Designing a minibinder for an Aeropyrum thioredoxin-like protein

The target is a thioredoxin-like fold domain-containing protein from Aeropyrum.

Target sequence: MVEATIYVGIDWRGRLAERVVREAAAILAREYGVPLEVSVVEIPSDSRESESRGLPVLMVDGIVVAEGRVPSIEEVVDGVFKMLEAARGVGPAGFPVFDDGVWDVVEEAIA

Starting binder: SRRAELIALRAFLIIAREQSIEAFKAWEKTVKSKMQEKTFKKYEKIFFRDQRHFNKNIAEINRKLAAMQ

Structure prediction before any mutation:
């Protein structure tokens, strides 16, 4: 089963991102027969902190699909199908991968 | 608020680090016997790179918070 994890702050963008992911899950189940398990990780940060930290972050089976913005439904669905294809053989990592840009934002927030 | 920002960021990094470890363990169990060793080692290196980033940045936040006492 493919699993989506969305890391959100306690703000409007995080609420919208969660809604988008859950709607994409409904579409996947209804139109494609693909179950998507959704996990939401709430970070105690306001909208300013969340923006500087690159939240929200959506991961699908360990691949970052969207960061620093609300994902589109299409991005969630495409991310799920990409991971289903990878699970059949050698493909992208099936665990979270933060690219250098995300780490640059983190280091900047600390500085 | 700067202190609060660092505390929140540290919490995010700790949670993300834990979930990364759990996801990697699950992935490893699924793919290790099915994937070429060279390709597996490539992804293993990416996982450990992120672990180093988590640990380094959490430690830096701890140092900054201690300096703000």
């Amino acid at each position: 089963m493919v699993e989506a994890t969305i890391y959100v702050g306690i703000d409007w963008r995080g609420r919208l991102a969660e809604r988008v992911v859950r709607e994409a899950a409904a579409i996947l189940a209804r139109e494609y027969g693909v179950p998507l398990e959704v996990s939401v990780v709430e970070i105690p940060s306001d909208s300013r902190e969340s923006e500087s930290r690159g939240l929200p972050v959506l991961m699908v089976d360990g691949i970052v699909v969207a960061e620093g913005r609300v994902p589109s439904i299409e991005e969630v669905v495409d991310g799920v199908f990409k991971m289903l294809e990878a699970a059949r053989g050698v493909g992208p990592a099936g665990f979270p991968v933060f690219d250098d840009g995300v780490w640059d934002v983190v280091e900047e927030a600390i500085a | 608020s700067r202190r609060a920002e660092l505390i929140a960021l540290r919490a995010f990094l700790i949670i993300a680090r834990e979930q990364s470890i759990e996801a990697f363990k699950a992935w490893e169990k699924t793919v290790k016997s099915k994937m070429q060793e060279k390709t597996f080692k490539k992804y293993e290196k990416i996982f450990f790179r992120d672990q180093r980033h988590f640990n380094k940045n959490i430690a830096e936040i701890n140092r900054k918070l201690a300096a703000m006492q």

All structures here are computed, so every effect on binding is a prediction and not a measurement.

1. What does Phe47Tyr do in the binder's second helix? Predicted binding stays about the same, and the starting design remains the parent, the design on which the next mutation is made. The binder shifts on the target, but the ring rests against target Phe95 with or without the added hydroxyl.

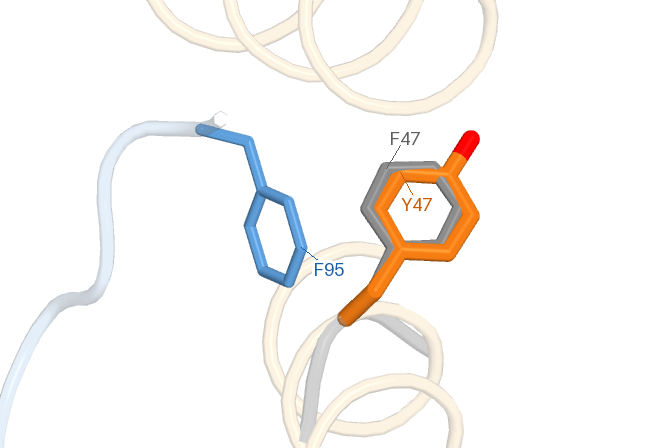
Phe47Tyr beside target Phe95, with the old binder overlaid on the new pose, the old side chain gray, the new one orange and the target blue. Only one of the repeated predictions is pictured each time, with dashes for its possible hydrogen bonds; the text goes by what most predictions agree on, which may be fewer bonds.

2. How does the same substitution fare further along that helix, as Phe54Tyr? The variant is predicted to bind about as tightly as the parent and is not kept. Either ring lies against target Phe98 and Trp103, which suggests that this aromatic patch tolerates a hydroxyl without benefiting from it.

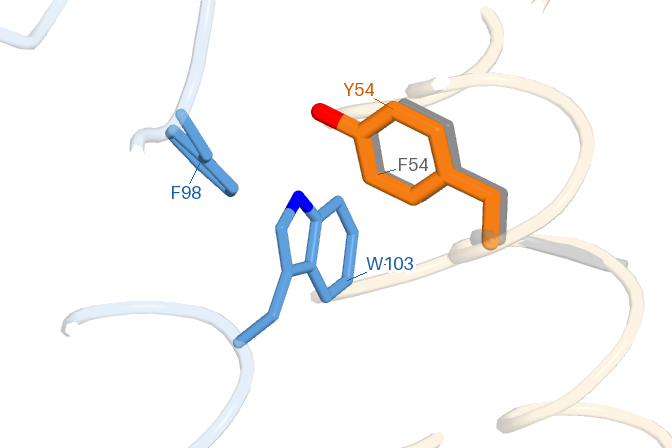
Phe54Tyr with target Phe98 and Trp103, the old binder overlaid on the new pose.

3. What follows from Leu6Tyr + Leu9Gln + Trp27Arg in the first helix? Weaker binding is predicted, so the parent stays. In the parent, Leu6 grazes target Ala109 and Ile110, Leu9 presses on Ile110, and Trp27 covers Ala93, Gly94 and Phe95. The variant cannot be placed reliably. Making two hydrophobic contact residues polar may be the cause, but no mutation can be singled out.

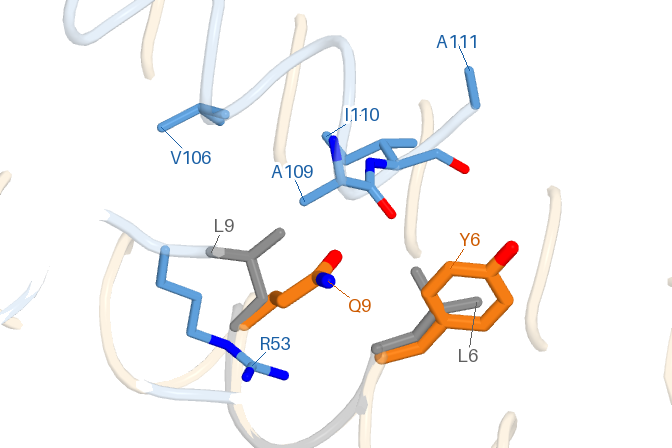
Leu6Tyr + Leu9Gln placed on the parent's pose, near target Val106, Ala109 and Ile110.

4. Does Glu5His, near the start of the first helix, make a difference? Computed binding hardly changes, and the mutation is dropped. Binder Glu5 has no lasting contact with the target, and the variant's placement is too uncertain to say what histidine does.

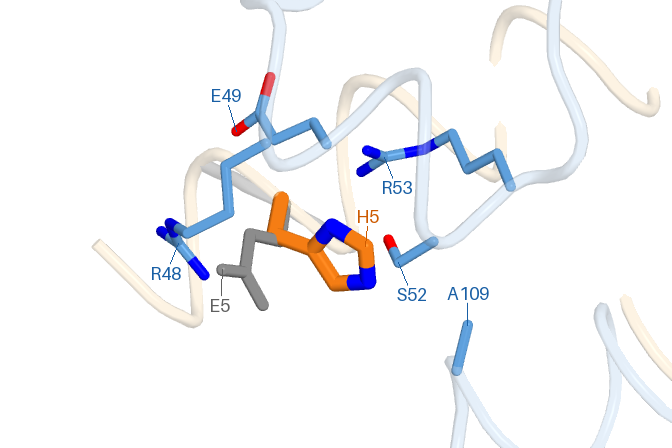
Glu5His placed on the parent's pose, with target Arg48, Glu49, Ser52 and Arg53.

5. What about Ala4Ser + Glu5Trp + Phe54Tyr? This combination is predicted to bind more weakly and is set aside. Binder Ala4 and Glu5 have no regular target partners, while Phe54 meets target Phe98 and Trp103. Since Phe54Tyr alone is neutral, suspicion falls on the first-helix mutations or the combination, but there is no dependable pose to explain the loss.

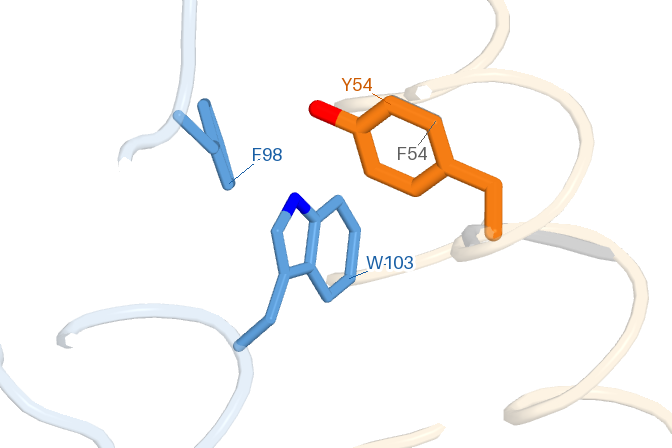
Phe54Tyr placed on the parent's pose, beside target Phe98 and Trp103.

6. What happens when Glu60Asp shortens a side chain in the second helix? The prediction is essentially unchanged, and so the parent stands. Glutamate lies against target Ile110, whereas aspartate, one carbon shorter, only brushes it in a shifted pose. That particular contact seems to contribute little.

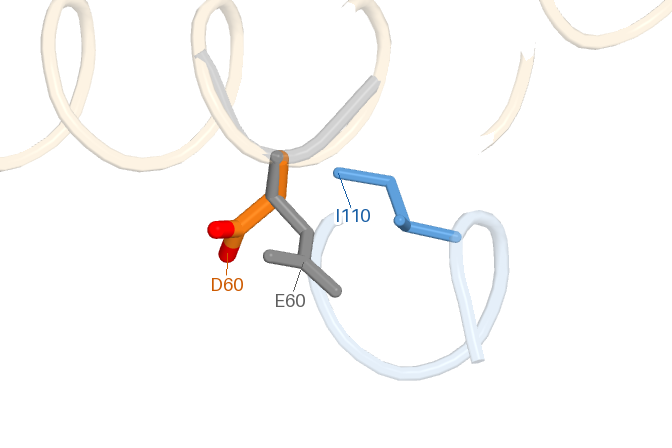
Glu60Asp with target Ile110, the old binder overlaid on the new pose.

7. How does Thr39Ile, early in the second helix, turn out? It is predicted to bind more tightly and becomes the parent. Threonine has no consistent contact, while isoleucine lightly touches target Tyr32, Val77, Asp78 and Pro92. The binder also moves: its Trp27 now meets target Pro92, its Met35 meets target Ile27, and its Gln36 hydrogen-bonds to target Glu31. Contacts from binder Trp27 to Gly94 and binder Tyr43 to Ala93 disappear. The more hydrophobic side chain may help by favoring this new seating.

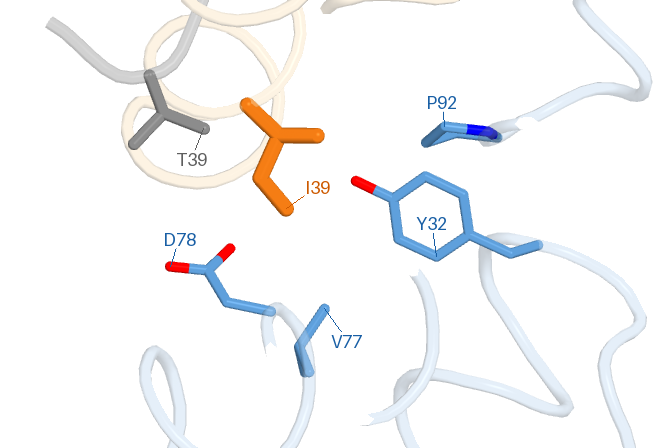
Thr39Ile among target Tyr32, Val77, Asp78 and Pro92, the old binder overlaid on the new pose.

8. What comes of Trp27Tyr in the first helix? Tighter binding is predicted, and the mutation is carried forward. Tyrosine covers target Pro92, Ala93 and Phe95, just as tryptophan does. Elsewhere, binder Ala23 gains contact with target Pro96, and binder Gln36 with target Tyr32. Perhaps the smaller ring lets the surrounding surfaces settle together.

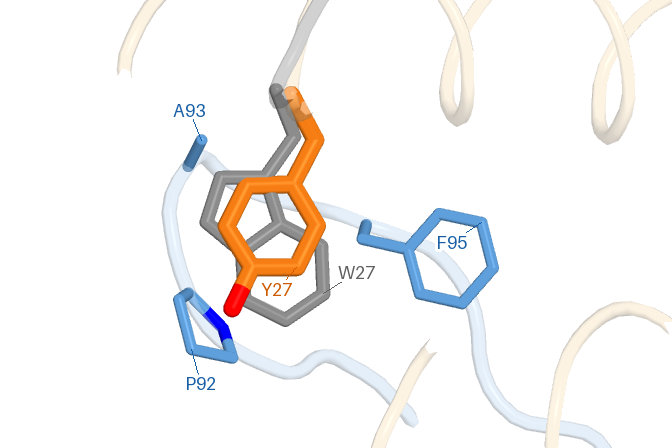
Trp27Tyr against target Pro92, Ala93 and Phe95.

9. How does the design respond to Lys56Met in the second helix? It is predicted to bind more weakly, so lysine stays. Lys56 forms a salt bridge with target Glu107, whereas the uncharged methionine finds no stable partner. The lost bridge is the visible change, though a single substitution cannot establish it as the cause.

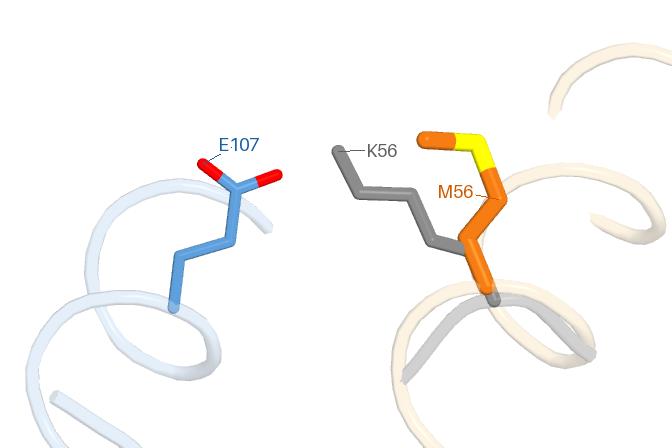
Lys56Met near target Glu107.

10. What is the effect of His53Arg, one helical turn away? Modelled binding is about level with the parent's, and histidine is retained. Both residues lean on target Trp103, and arginine adds a salt bridge to target Asp100. Charged groups give up contact with water in order to pair, which may cancel the benefit.

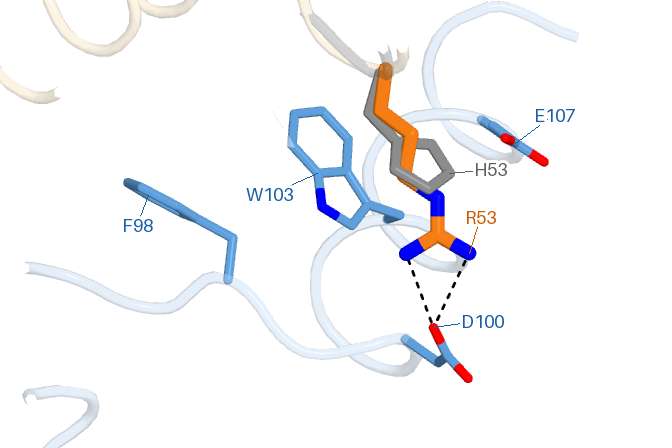
His53Arg with target Phe98, Asp100, Trp103 and Glu107.

11. What does Phe47Tyr do on the present parent? This time the variant is predicted to bind more tightly, and it becomes the parent. The ring still sits on target Phe95, and binder Lys42 loses a salt bridge to target Glu74, so the contacts do not explain the gain. The contrast with step 1 suggests that the effect depends on the background, which now includes Ile39 and Tyr27.

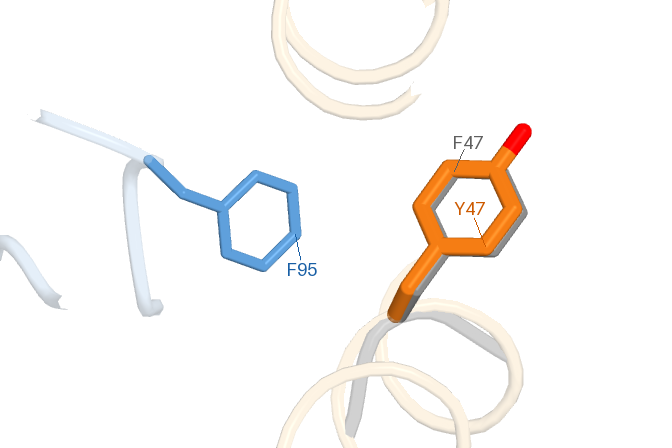
Phe47Tyr beside target Phe95.

12. Does reversing a charge with Glu60Lys matter? Expected binding is much the same, and the mutation is not adopted. Lysine rests on target Ile110 as glutamate does, probably through the hydrocarbon part of its side chain. Together with step 6, this points to a position that is tolerant in both charge and length.

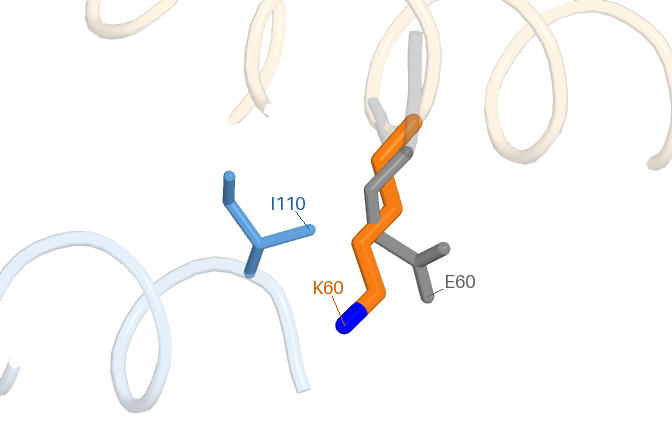
Glu60Lys beside target Ile110.

13. Where does Ile39Ala leave the design? It is predicted to bind far more weakly, and the parent is kept. Binder Ile39 by now sits against target Val77, and the alanine variant has no reliable placement. A lone methyl group is probably too small to maintain this hydrophobic contact, in keeping with isoleucine's advantage over the smaller, more polar threonine.

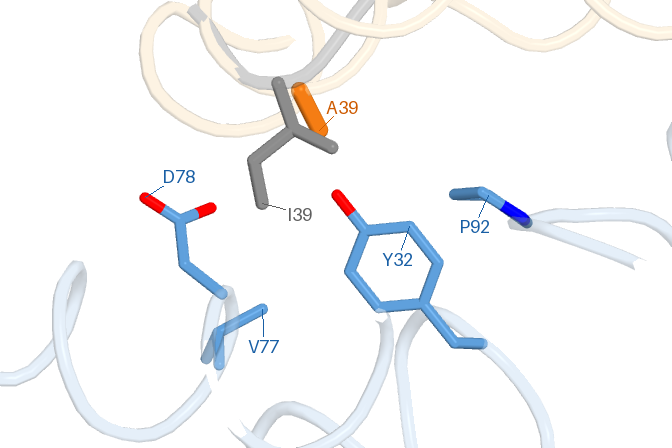
Ile39Ala placed on the parent's pose, among target Tyr32, Val77, Asp78 and Pro92.

14. What does the charge reversal Lys56Glu bring? No clear change in binding is predicted, and lysine remains. The salt bridge to target Glu107 is gone, and glutamate makes no persistent contact in its place. Because methionine and glutamate both lose the bridge, that loss alone cannot account for step 9, and the contacts leave the difference unexplained.

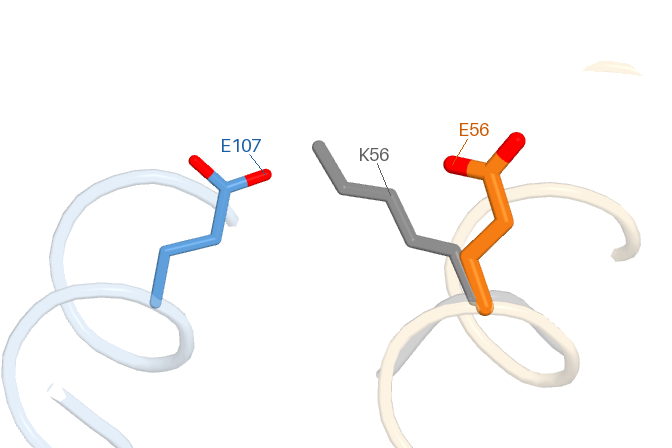
Lys56Glu near target Glu107.

15. How does Ile39Pro + His53Arg + Ala66Glu, all in the second helix, fare? Far weaker binding is predicted, and the set is discarded. In the parent, Ile39 meets target Val77, His53 meets target Trp103, and Ala66 has no regular partner; the variant's pose is uncertain. Proline is a plausible culprit, since it removes the isoleucine and can distort a helix, while His53Arg is neutral in step 10. Still, this step does not isolate it.

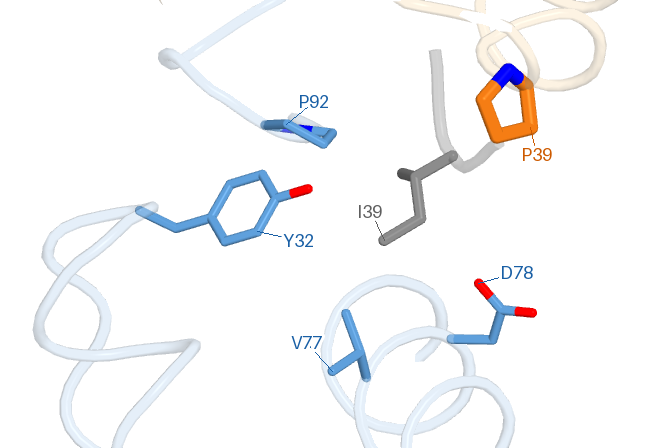
Ile39Pro placed on the parent's pose, among target Tyr32, Val77, Asp78 and Pro92.

16. What results from Phe12Lys + Ser20Asn + Ile46Val? The variant is predicted to bind more tightly, and all three mutations are carried forward. In the first helix, neither residue at position 12 holds a target contact at this stage, and Asn20 skims target Phe98 as well as the Phe95 and Pro96 that serine reaches. In the second, Val46 preserves isoleucine's contact with target Val97. These small differences do not show which mutation helps.

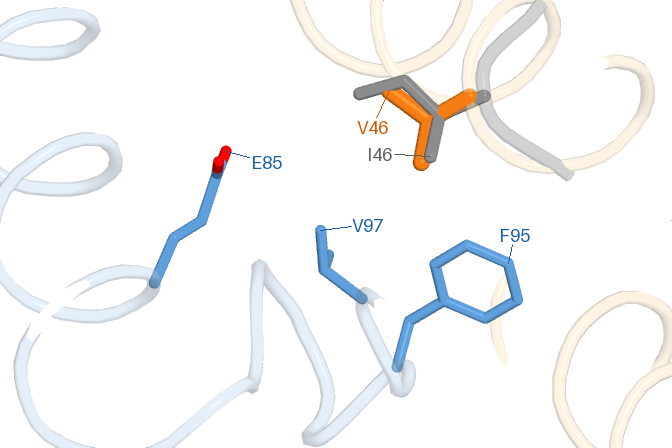
Ile46Val with target Glu85, Phe95 and Val97.

17. What does Lys38Ile do, early in the second helix? Predicted binding tightens, making this variant the parent. Lysine only grazes target Glu74, whereas isoleucine settles against it. Binder Met35 also gains contact with target Val77, while binder Lys42 loses a salt bridge to target Asp78. Closer nonpolar packing, possibly along the carbon chain of Glu74, appears to outweigh the lost charge pair.

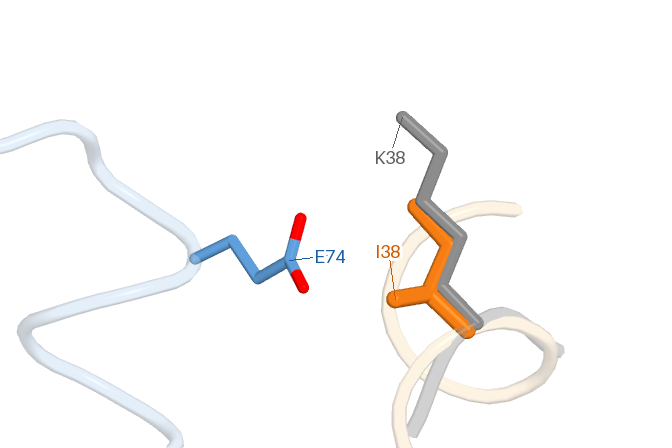
Lys38Ile beside target Glu74.

The best design overall comes from step 17 and carries Phe12Lys + Ser20Asn + Trp27Tyr + Lys38Ile + Thr39Ile + Ile46Val + Phe47Tyr. It is predicted to bind far more tightly than the starting binder, and its interface is modelled with confidence.

Final binder: SRRAELIALRAKLIIAREQNIEAFKAYEKTVKSKMQEIIFKKYEKVYFRDQRHFNKNIAEINRKLAAMQ

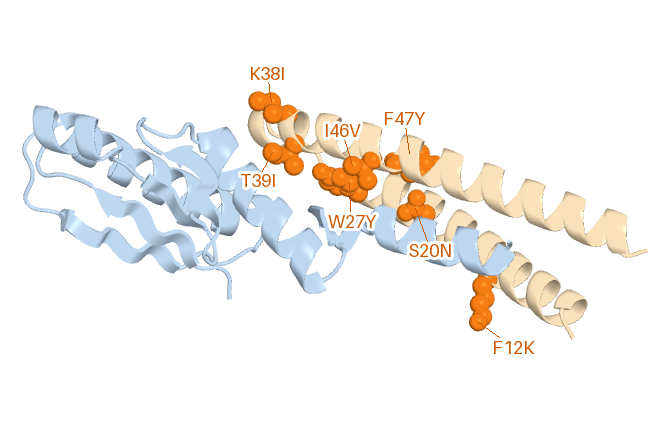
The final complex, with the target pale blue, the binder pale orange and the side chains that differ from the start as orange spheres.

The predictions favor a binder that covers three areas of this target. Against the target helix bearing Glu74, Val77 and Asp78, they favor sizeable hydrophobic side chains, even though two of those residues are acidic. Isoleucine suits binder positions 38 and 39, with Met35 alongside.

Over the target stretch from Pro92 to Phe98, they favor aromatic rings, with tyrosine preferred at binder position 27 and, in the later background, at 47. Binder Phe24, Tyr43 and Val46 complete this surface, while Arg49 and Asp50 hydrogen-bond to the backbone of target Phe98.

At the target's C-terminal end, binder His53 and Phe54 meet Trp103, binder Leu9, Leu13 and Ile61 cover Val106 and Ile110 between them, and binder Arg2 hydrogen-bonds to the backbone. Many of these supporting contacts are modelled but never tested by a single mutation.

The predictions argue against alanine and probably proline at binder position 39, against methionine at 56 and, less certainly, against polar replacements at 9 and 27. Adding a salt bridge from position 53 or reversing the charge at 56 or 60 brings no clear computed gain, so well-fitted hydrophobic and aromatic packing looks like the better investment.